The binder covers a largely helical surface of tRNA(adenine(34)) deaminase from the Terrabacteria group. This surface has a hydrophobic stretch with acidic side chains along one edge and loops on its flanks. The binder is a 75-residue miniprotein with three helices.

Target sequence: MNIDDKMRIALEIGKKSLEQGELPVGAVIFKGDEIIGRAYSSGESKQQFLRHAEMKVLWEVDEQGYSVRDRKNMQLFVTLEPCMMCLGAAMGAFIGEIYYSVPSPIDGAVALAESSLNSNNVEIPSYTLPKCFGGVLQEEGKELLKRYVEIKEEGALVNFCKKLISL

Starting binder sequence: GRKRRLRRILLGFLFEFQLFLAQFKKAAAGSSMSPAEVLDATIDEFVEFLRKKGIDVTKEEFEAFLKERKELANQ

Predicted starting complex, target first:
């Protein structure tokens, strides 16, 4: 599978959120071509951690007992640019790479993380920020957000999606 | 339980913790503080920050979480 194939899988997972009337965020972790975790945004409470598909998949994978060497070969695919919380979790889980579809100027944190985090910390576990690659199938990711807008028609999350689509 | 739940919560705060540590290292530049003293002061402030956000965590629990991450990194 190439990178686009893997992102299409994340986009298909995110469509399940649409079926529940939720923001269409899908997340999947690959080790090689094997899916080792997947999650989507669901109709749960509005608590911050419960609305993030990438947190769900990161928690599950972190709890599976993989070695750091295995984790450095893992790829997280997510349909929206990860926020500060999810980048920290991916870093703390030692995930090697993150691929995202649609940039998020509102809560995306990739540029901040790349400019501000110190990878050579002898007092904290030595690890690096995952390598981050954005814009993967960005138009397909925006199309998923357009479908959310069509279904919901109005509200704060609709306005959020319209901003991301207009980039 | 509580330990697993807290681990899940704290994992989502590692980015912010690293930012606190970076700020404390800058503030301590040119001082007599050791790296261990900078880390300890950062932990004190960060646990208070988490408590102000409504997260029920002790200093000892946060230190145990960091120790687990360090042990994982060394396997």
């Amino acid at each position: 599978m190439n990178i686009d194939d893997k992102m299409r899988i994340a986009l298909e997972i995110g469509k399940k959120s649409l079926e529940q009337g939720e923001l269409p965020v899908g997340a999947v972790i690959f080790k090689g071509d094997e899916i080792i975790g997947r999650a989507y945004s669901s109709g749960e409470s509005k608590q911050q951690f419960l609305r993030h598909a990438e947190m769900k998949v990161l928690w599950e994978v972190d709890e599976q007992g993989y070695s750091v060497r295995d984790r450095k070969n893992m790829q997280l695919f997510v349909t929206l640019e990860p926020c500060m919380m999810c980048l920290g979790a991916a870093m703390g889980a030692f995930i090697g790479e993150i691929y995202y579809s649609v940039p998020s100027p509102i809560d995306g944190a990739v540029a901040l993380a790349e400019s501000s985090l110190n990878s050579n910390n002898v007092e904290i576990p030595s690890y690096t920020l995952p390598k981050c690659f954005g814009g993967v199938l960005q138009e397909e990711g925006k199309e998923l957000l357009k479908r959310y807008v069509e279904i919901k028609e109005e509200g704060a999350l609709v306005n959020f999606c319209k901003k991301l689509i207009s980039l | 339980g509580r330990k697993r739940r807290l681990r899940r919560i704290l994992l989502g705060f590692l980015f912010e913790f690293q930012l606190f540590l970076a700020q404390f290292k800058k503030a301590a530049a040119g001082s007599s503080m050791s790296p261990a003293e900078v880390l300890d002061a950062t932990i004190d402030e960060f646990v208070e920050f988490l408590r102000k956000k409504g997260i029920d965590v002790t200093k000892e629990e946060f230190e145990a979480f960091l120790k687990e991450r360090k042990e994982l990194a060394n396997q």

Binder helix 1 runs from the target's W59, D62 and E63 across the helical segment between M84 and G92, and reaches L112, A113 and L117. Helix 2 meets the target loop at E123 and I124, while helix 3 lies by R71, F94 and P125.

All structures and binding effects described here are inferred by computation, and none has been observed experimentally. Each mutant is compared with the template, meaning the best design up to that point.

## L11R

L11R, in binder helix 1, makes predicted binding far weaker. The template's leucine rests against target A89 and G92, and its backbone forms a hydrogen bond with that of A89. The mutant cannot be placed reliably on the target, so its contacts are unknown. Alanine and glycine let a helix approach closely, and a long, charged arginine is probably hard to accommodate in so tight and nonpolar a spot.

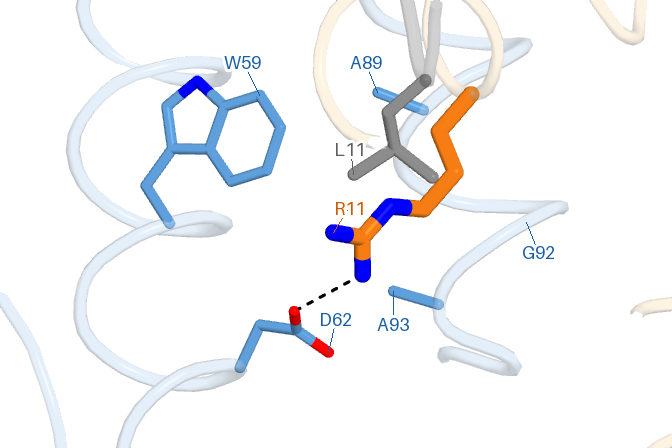
L11R near target W59, D62, A89, G92 and A93, with the old side chain in gray, the new one in orange and target residues in blue. Here and below, any dashes link polar atoms that lie close in one sampled model; the text follows the consensus of the predictions, so the two can differ.

## R7M

The R7M mutant ranks far worse. Binder R7, in helix 1, only grazes target D62 in the template, and the methionine version yields no dependable model of the complex. That light contact does not explain so large a drop, although a positive charge near the acidic edge may help even without a close pairing.

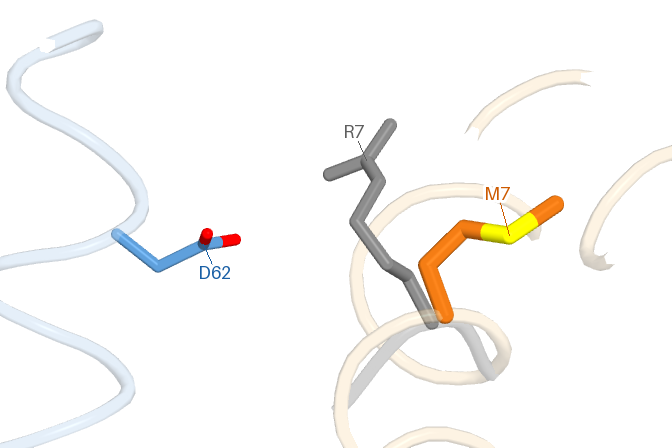
R7M beside target D62.

## F15V

F15V is predicted to be strongly deleterious. From helix 1, binder F15 fills a hydrophobic pocket lined by target M84, L87, L112, A113 and L117. With valine, no trustworthy binding arrangement emerges. Valine is also nonpolar, but it is much shorter and would presumably leave most of the pocket empty.

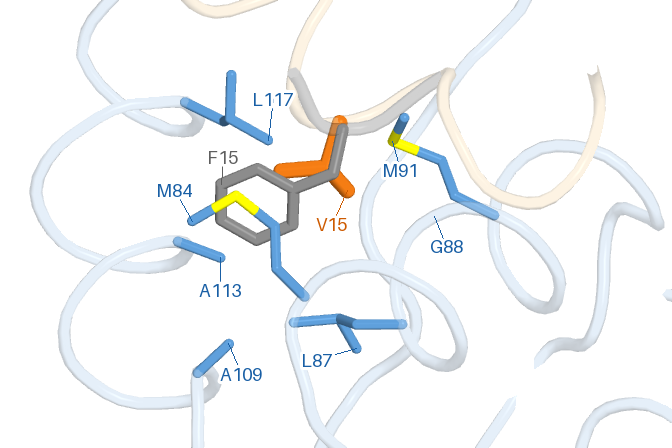
F15V among target M84, L87, G88, M91, A109, A113 and L117.

## R8Q

With R8Q, predicted binding is much weaker. Binder R8, in helix 1, lies against target W59, makes a hydrogen bond to it involving the backbone, and forms a salt bridge with E63. The mutant's position on the target is too uncertain to interpret. Glutamine can still form hydrogen bonds, but it lacks the charge and reach that probably let arginine engage an aromatic ring and a carboxylate together.

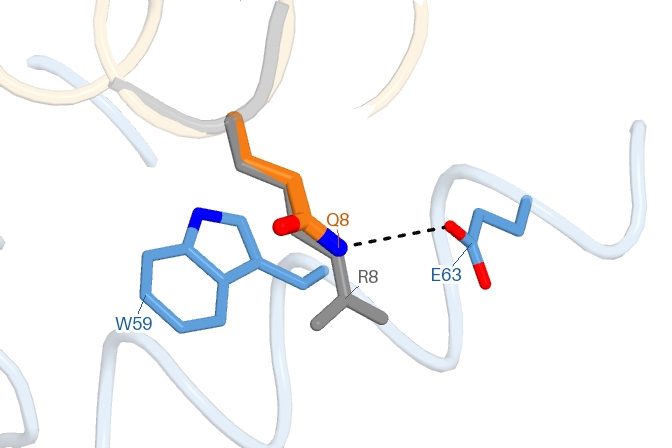
R8Q with target W59 and E63.

## Q75N

Q75N is predicted to be neutral. Binder Q75 is the last residue of the chain and sits in a loop, where it brushes target Y66, S67 and V68. The shorter asparagine keeps only faint contact with S67 and V68. Both amides are peripheral, which likely explains the lack of effect, and the template keeps Q75.

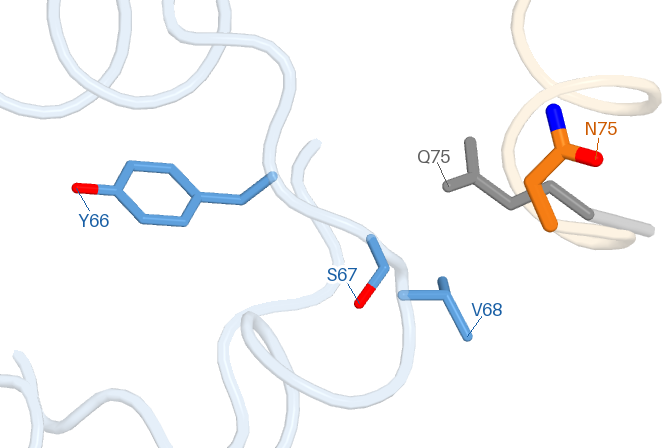
Q75N near target Y66, S67 and V68.

## A29K

A29K leaves the ranking about where it was. Binder position 29 lies in helix 1 and has no lasting contact with the target as either alanine or lysine. The added charge seems to be tolerated away from the interface, but it brings no advantage and is not carried forward.

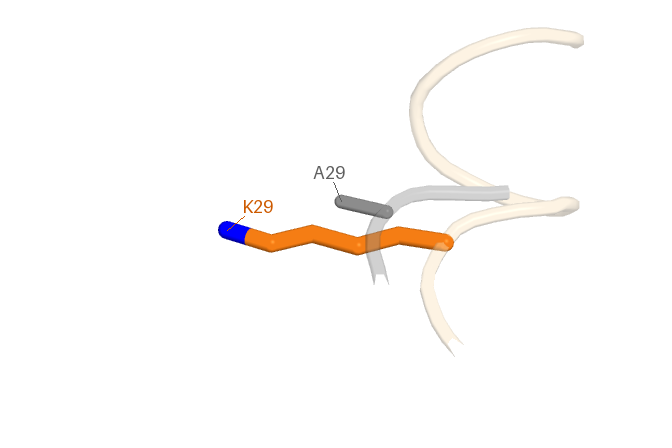
A29K, with no target residue close enough to be drawn.

## L66I

Predicted binding is essentially unchanged by L66I. In binder helix 3, the leucine skims target I124 and P125, whereas isoleucine settles against I124. Elsewhere, binder L11 gains contact with target D62, and binder L72 with target V68. These additions bring no clear gain, suggesting that either nonpolar isomer serves here. The template retains L66.

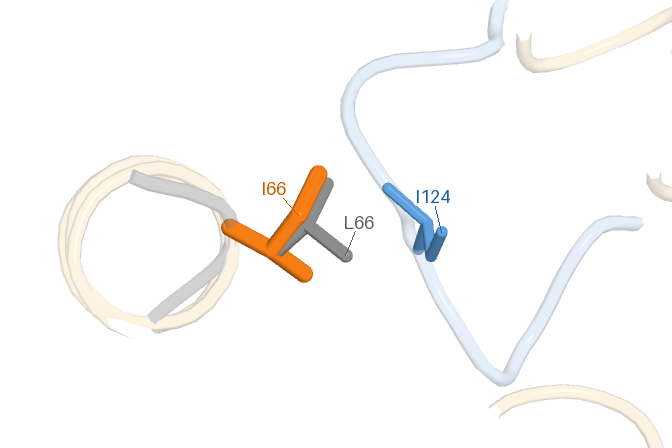
L66I beside target I124.

## F15Y

F15Y ranks far below the template. Tyrosine keeps the ring that binder F15 places among target M84, L87, L112, A113 and L117, yet the mutant has no reliable bound structure. Its hydroxyl probably crowds the pocket or would be buried without a hydrogen-bond partner. Together with F15V, this suggests that the pocket selects for both the size and the nonpolar character of phenylalanine.

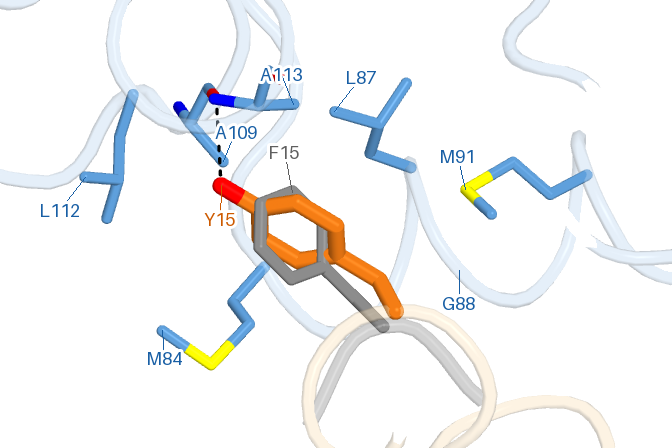
F15Y among target M84, L87, G88, M91, A109, L112 and A113.

## Q75A

Q75A is predicted to make little difference. Alanine at the binder's C-terminus gives up the glutamine's glancing contacts with target Y66, S67 and V68. Binder L11 picks up target D62, while binder L72 loses target R71. As with asparagine, the terminal side chain appears to contribute little, and the swap is not kept.

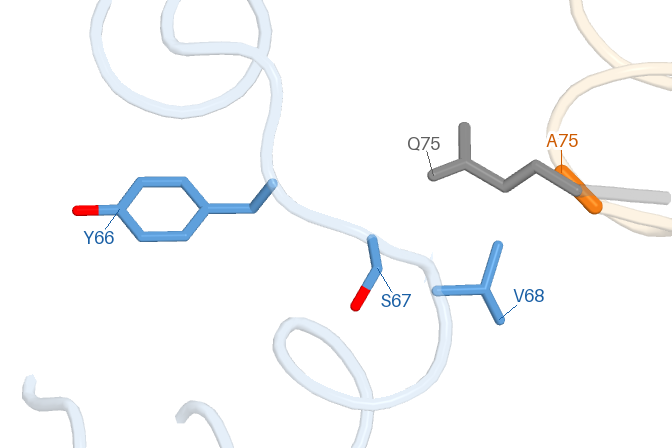
Q75A near target Y66, S67 and V68.

## F13I

For F13I, predicted binding is far weaker. Binder F13, in helix 1, has only marginal contact with target F49, and the mutant cannot be positioned with any certainty. The contacts do not account for the result. The ring may support the binder's own fold, or the β-branched isoleucine may disturb the helix.

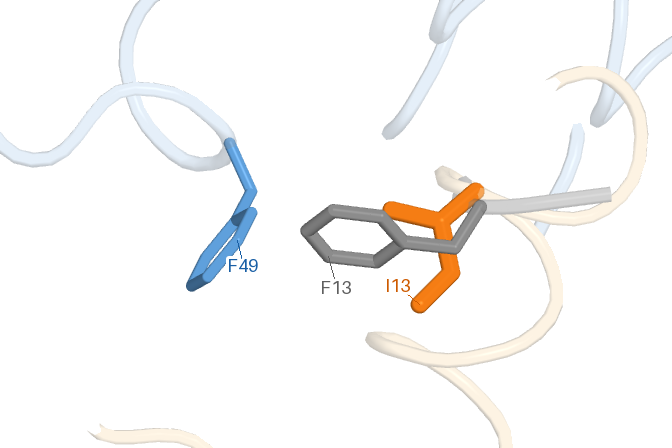
F13I near target F49, with the mutant laid onto the template's pose.

## L14V

L14V ranks better and becomes the template. In binder helix 1, the leucine lies against target G88. Valine keeps that contact and adds G92 and Y127, while binder L11 gains target D62 and binder L72 gains target V68. Glycines leave a flat patch on the target helix, and a compact side chain may fit it more snugly. The L11 and L72 contacts also appear with the neutral L66I, so the fit around valine itself is the likelier source of the gain.

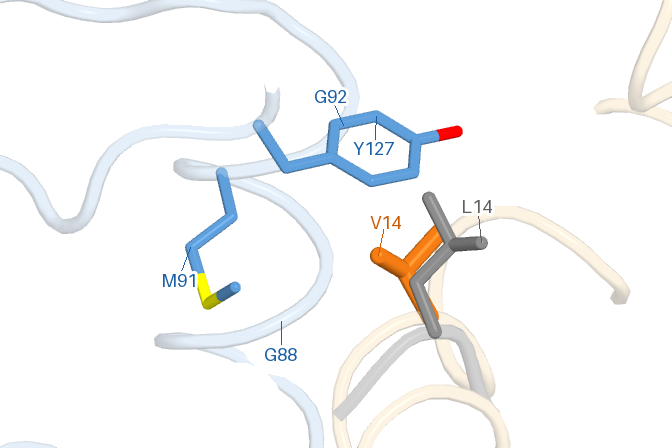
L14V with target G88, M91, G92 and Y127.

## R7F

R7F is predicted to be deleterious on the L14V template. Binder R7 lightly touches target D62, while phenylalanine makes no persistent target contact. The contacts of binder L11 with target D62, L72 with V68 and A73 with P125 also disappear. The drop is smaller than for R7M, though the templates differ. Both swaps put a nonpolar group in place of a positive one, consistent with a preference for charge beside D62.

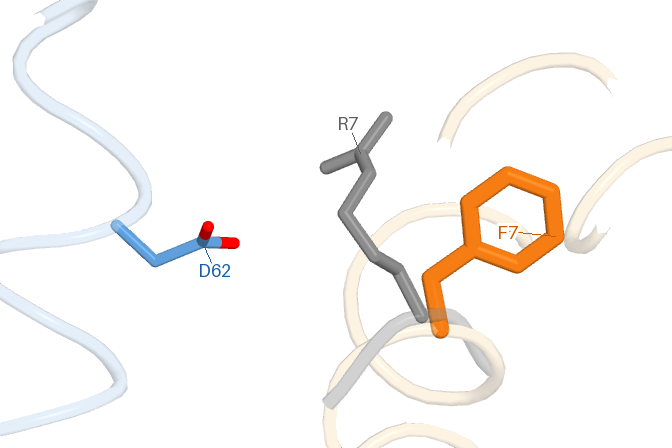
R7F beside target D62.

## L11P

The L11P mutant ranks much worse. In the current template, binder L11 sits against target D62, A89 and G92 and keeps its backbone hydrogen bond with A89. No credible complex is obtained with proline. Proline lacks a backbone NH and tends to kink helices, so it probably distorts helix 1 where it closely approaches the target. Like arginine, it seems unable to reproduce the leucine's fit.

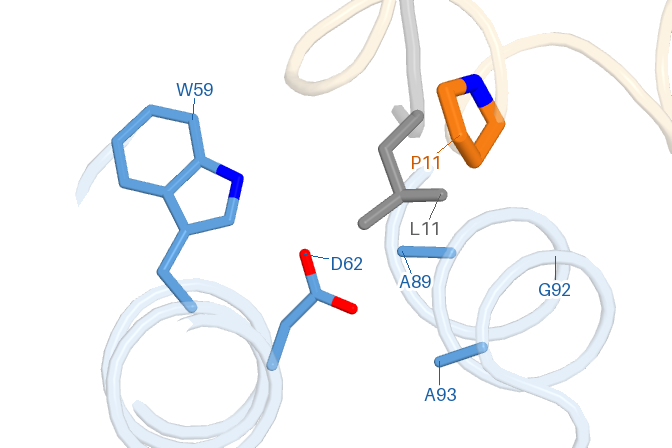
L11P near target W59, D62, A89, G92 and A93.

## R69Q

R69Q makes predicted binding stronger, and the L14V/R69Q mutant becomes the template. In helix 3, binder R69 forms a salt bridge with target D62, hydrogen-bonds to the G92 backbone and leans on Y127, but it also sits near the like charge of target R71. Glutamine keeps the G92 bond, adds a hydrogen bond to Y127 and rests against P125.

Binder R7 takes over the salt bridge with D62, although it now lies near R71 itself. Binder F17 loses contact with target I124, and binder K70 with P125. The gain plausibly comes from a neutral amide that suits the local hydrogen-bond partners while D62 stays paired. A salt bridge can thus be worth giving up when a neighbor can replace it.

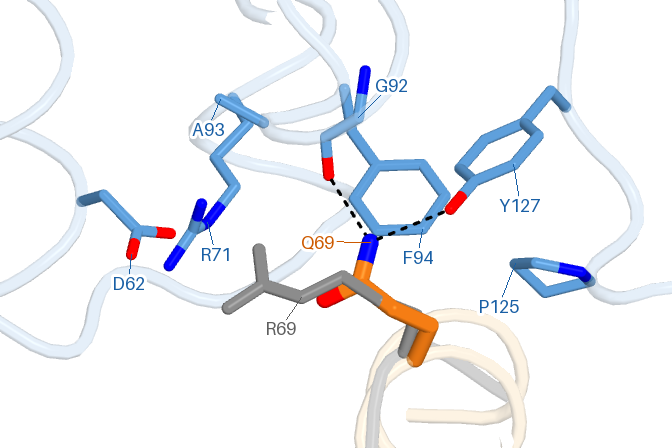
R69Q among target D62, R71, G92, A93, F94, P125 and Y127.

## R4Y

R4Y is predicted to be highly deleterious. Binder R4, in helix 1, lies against target E63 and forms a salt bridge with it. Tyrosine stays in contact and offers a hydrogen bond instead, and binder L11 loses its contact with target D62. A neutral hydroxyl appears to be a poor substitute for a positive charge at this acidic edge.

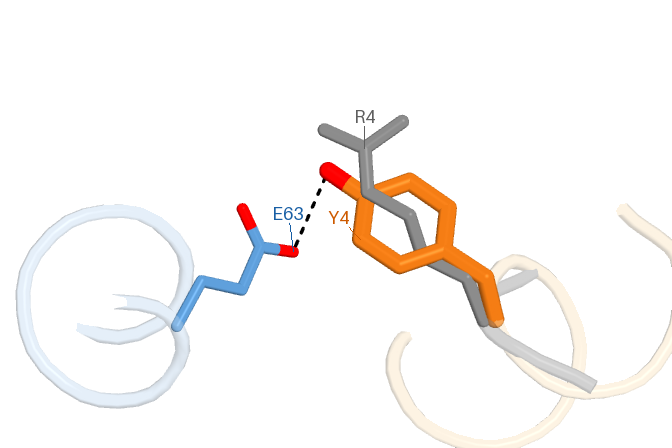
R4Y beside target E63.

## Final design

The best design overall is L14V/R69Q. It ranks far better than the starting binder, and its interface is modelled with confidence.

Final binder sequence: GRKRRLRRILLGFVFEFQLFLAQFKKAAAGSSMSPAEVLDATIDEFVEFLRKKGIDVTKEEFEAFLKEQKELANQ

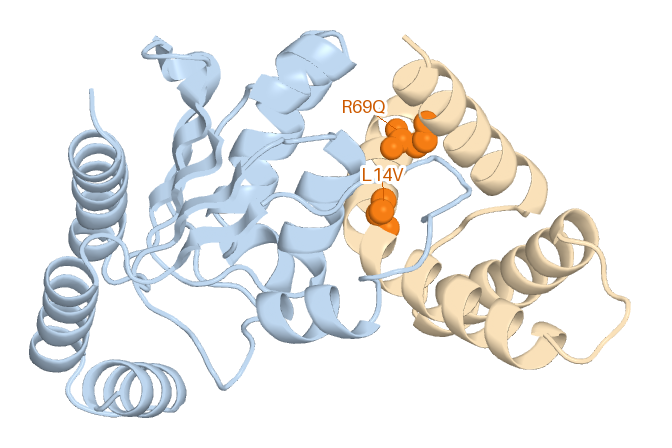
The whole final complex, with the target in pale blue, the binder in pale orange and the side chains changed by L14V/R69Q as orange spheres.

## What the target wants from a binder

The predictions favor a helix 1 that is positive toward the acidic edge and closely fitted to the hydrophobic stretch. Binder R4 and R8 pair with target E63, R8 also engages W59, and R7 pairs with D62. Every uncharged replacement tried at these positions weakens predicted binding.

Along the hydrophobic stretch, the models prefer binder L11 against target A89 and G92, a compact V14 over G88, G92 and Y127, and F15 in the pocket formed by M84, L87, L112, A113 and L117. They argue against arginine or proline at 11 and against shrinking or hydroxylating the ring at 15. Binder F13 is also best retained, despite its marginal contact with the target.

In helix 3, the predictions favor a neutral glutamine over arginine at binder position 69, where it can hydrogen-bond to target Y127 and the G92 backbone. The final model also has binder L72 and A73 against target F94, and binder K25 paired with target E123, though these positions are untested. Binder positions 29, 66 and 75 accept the swaps tried, with no predicted benefit.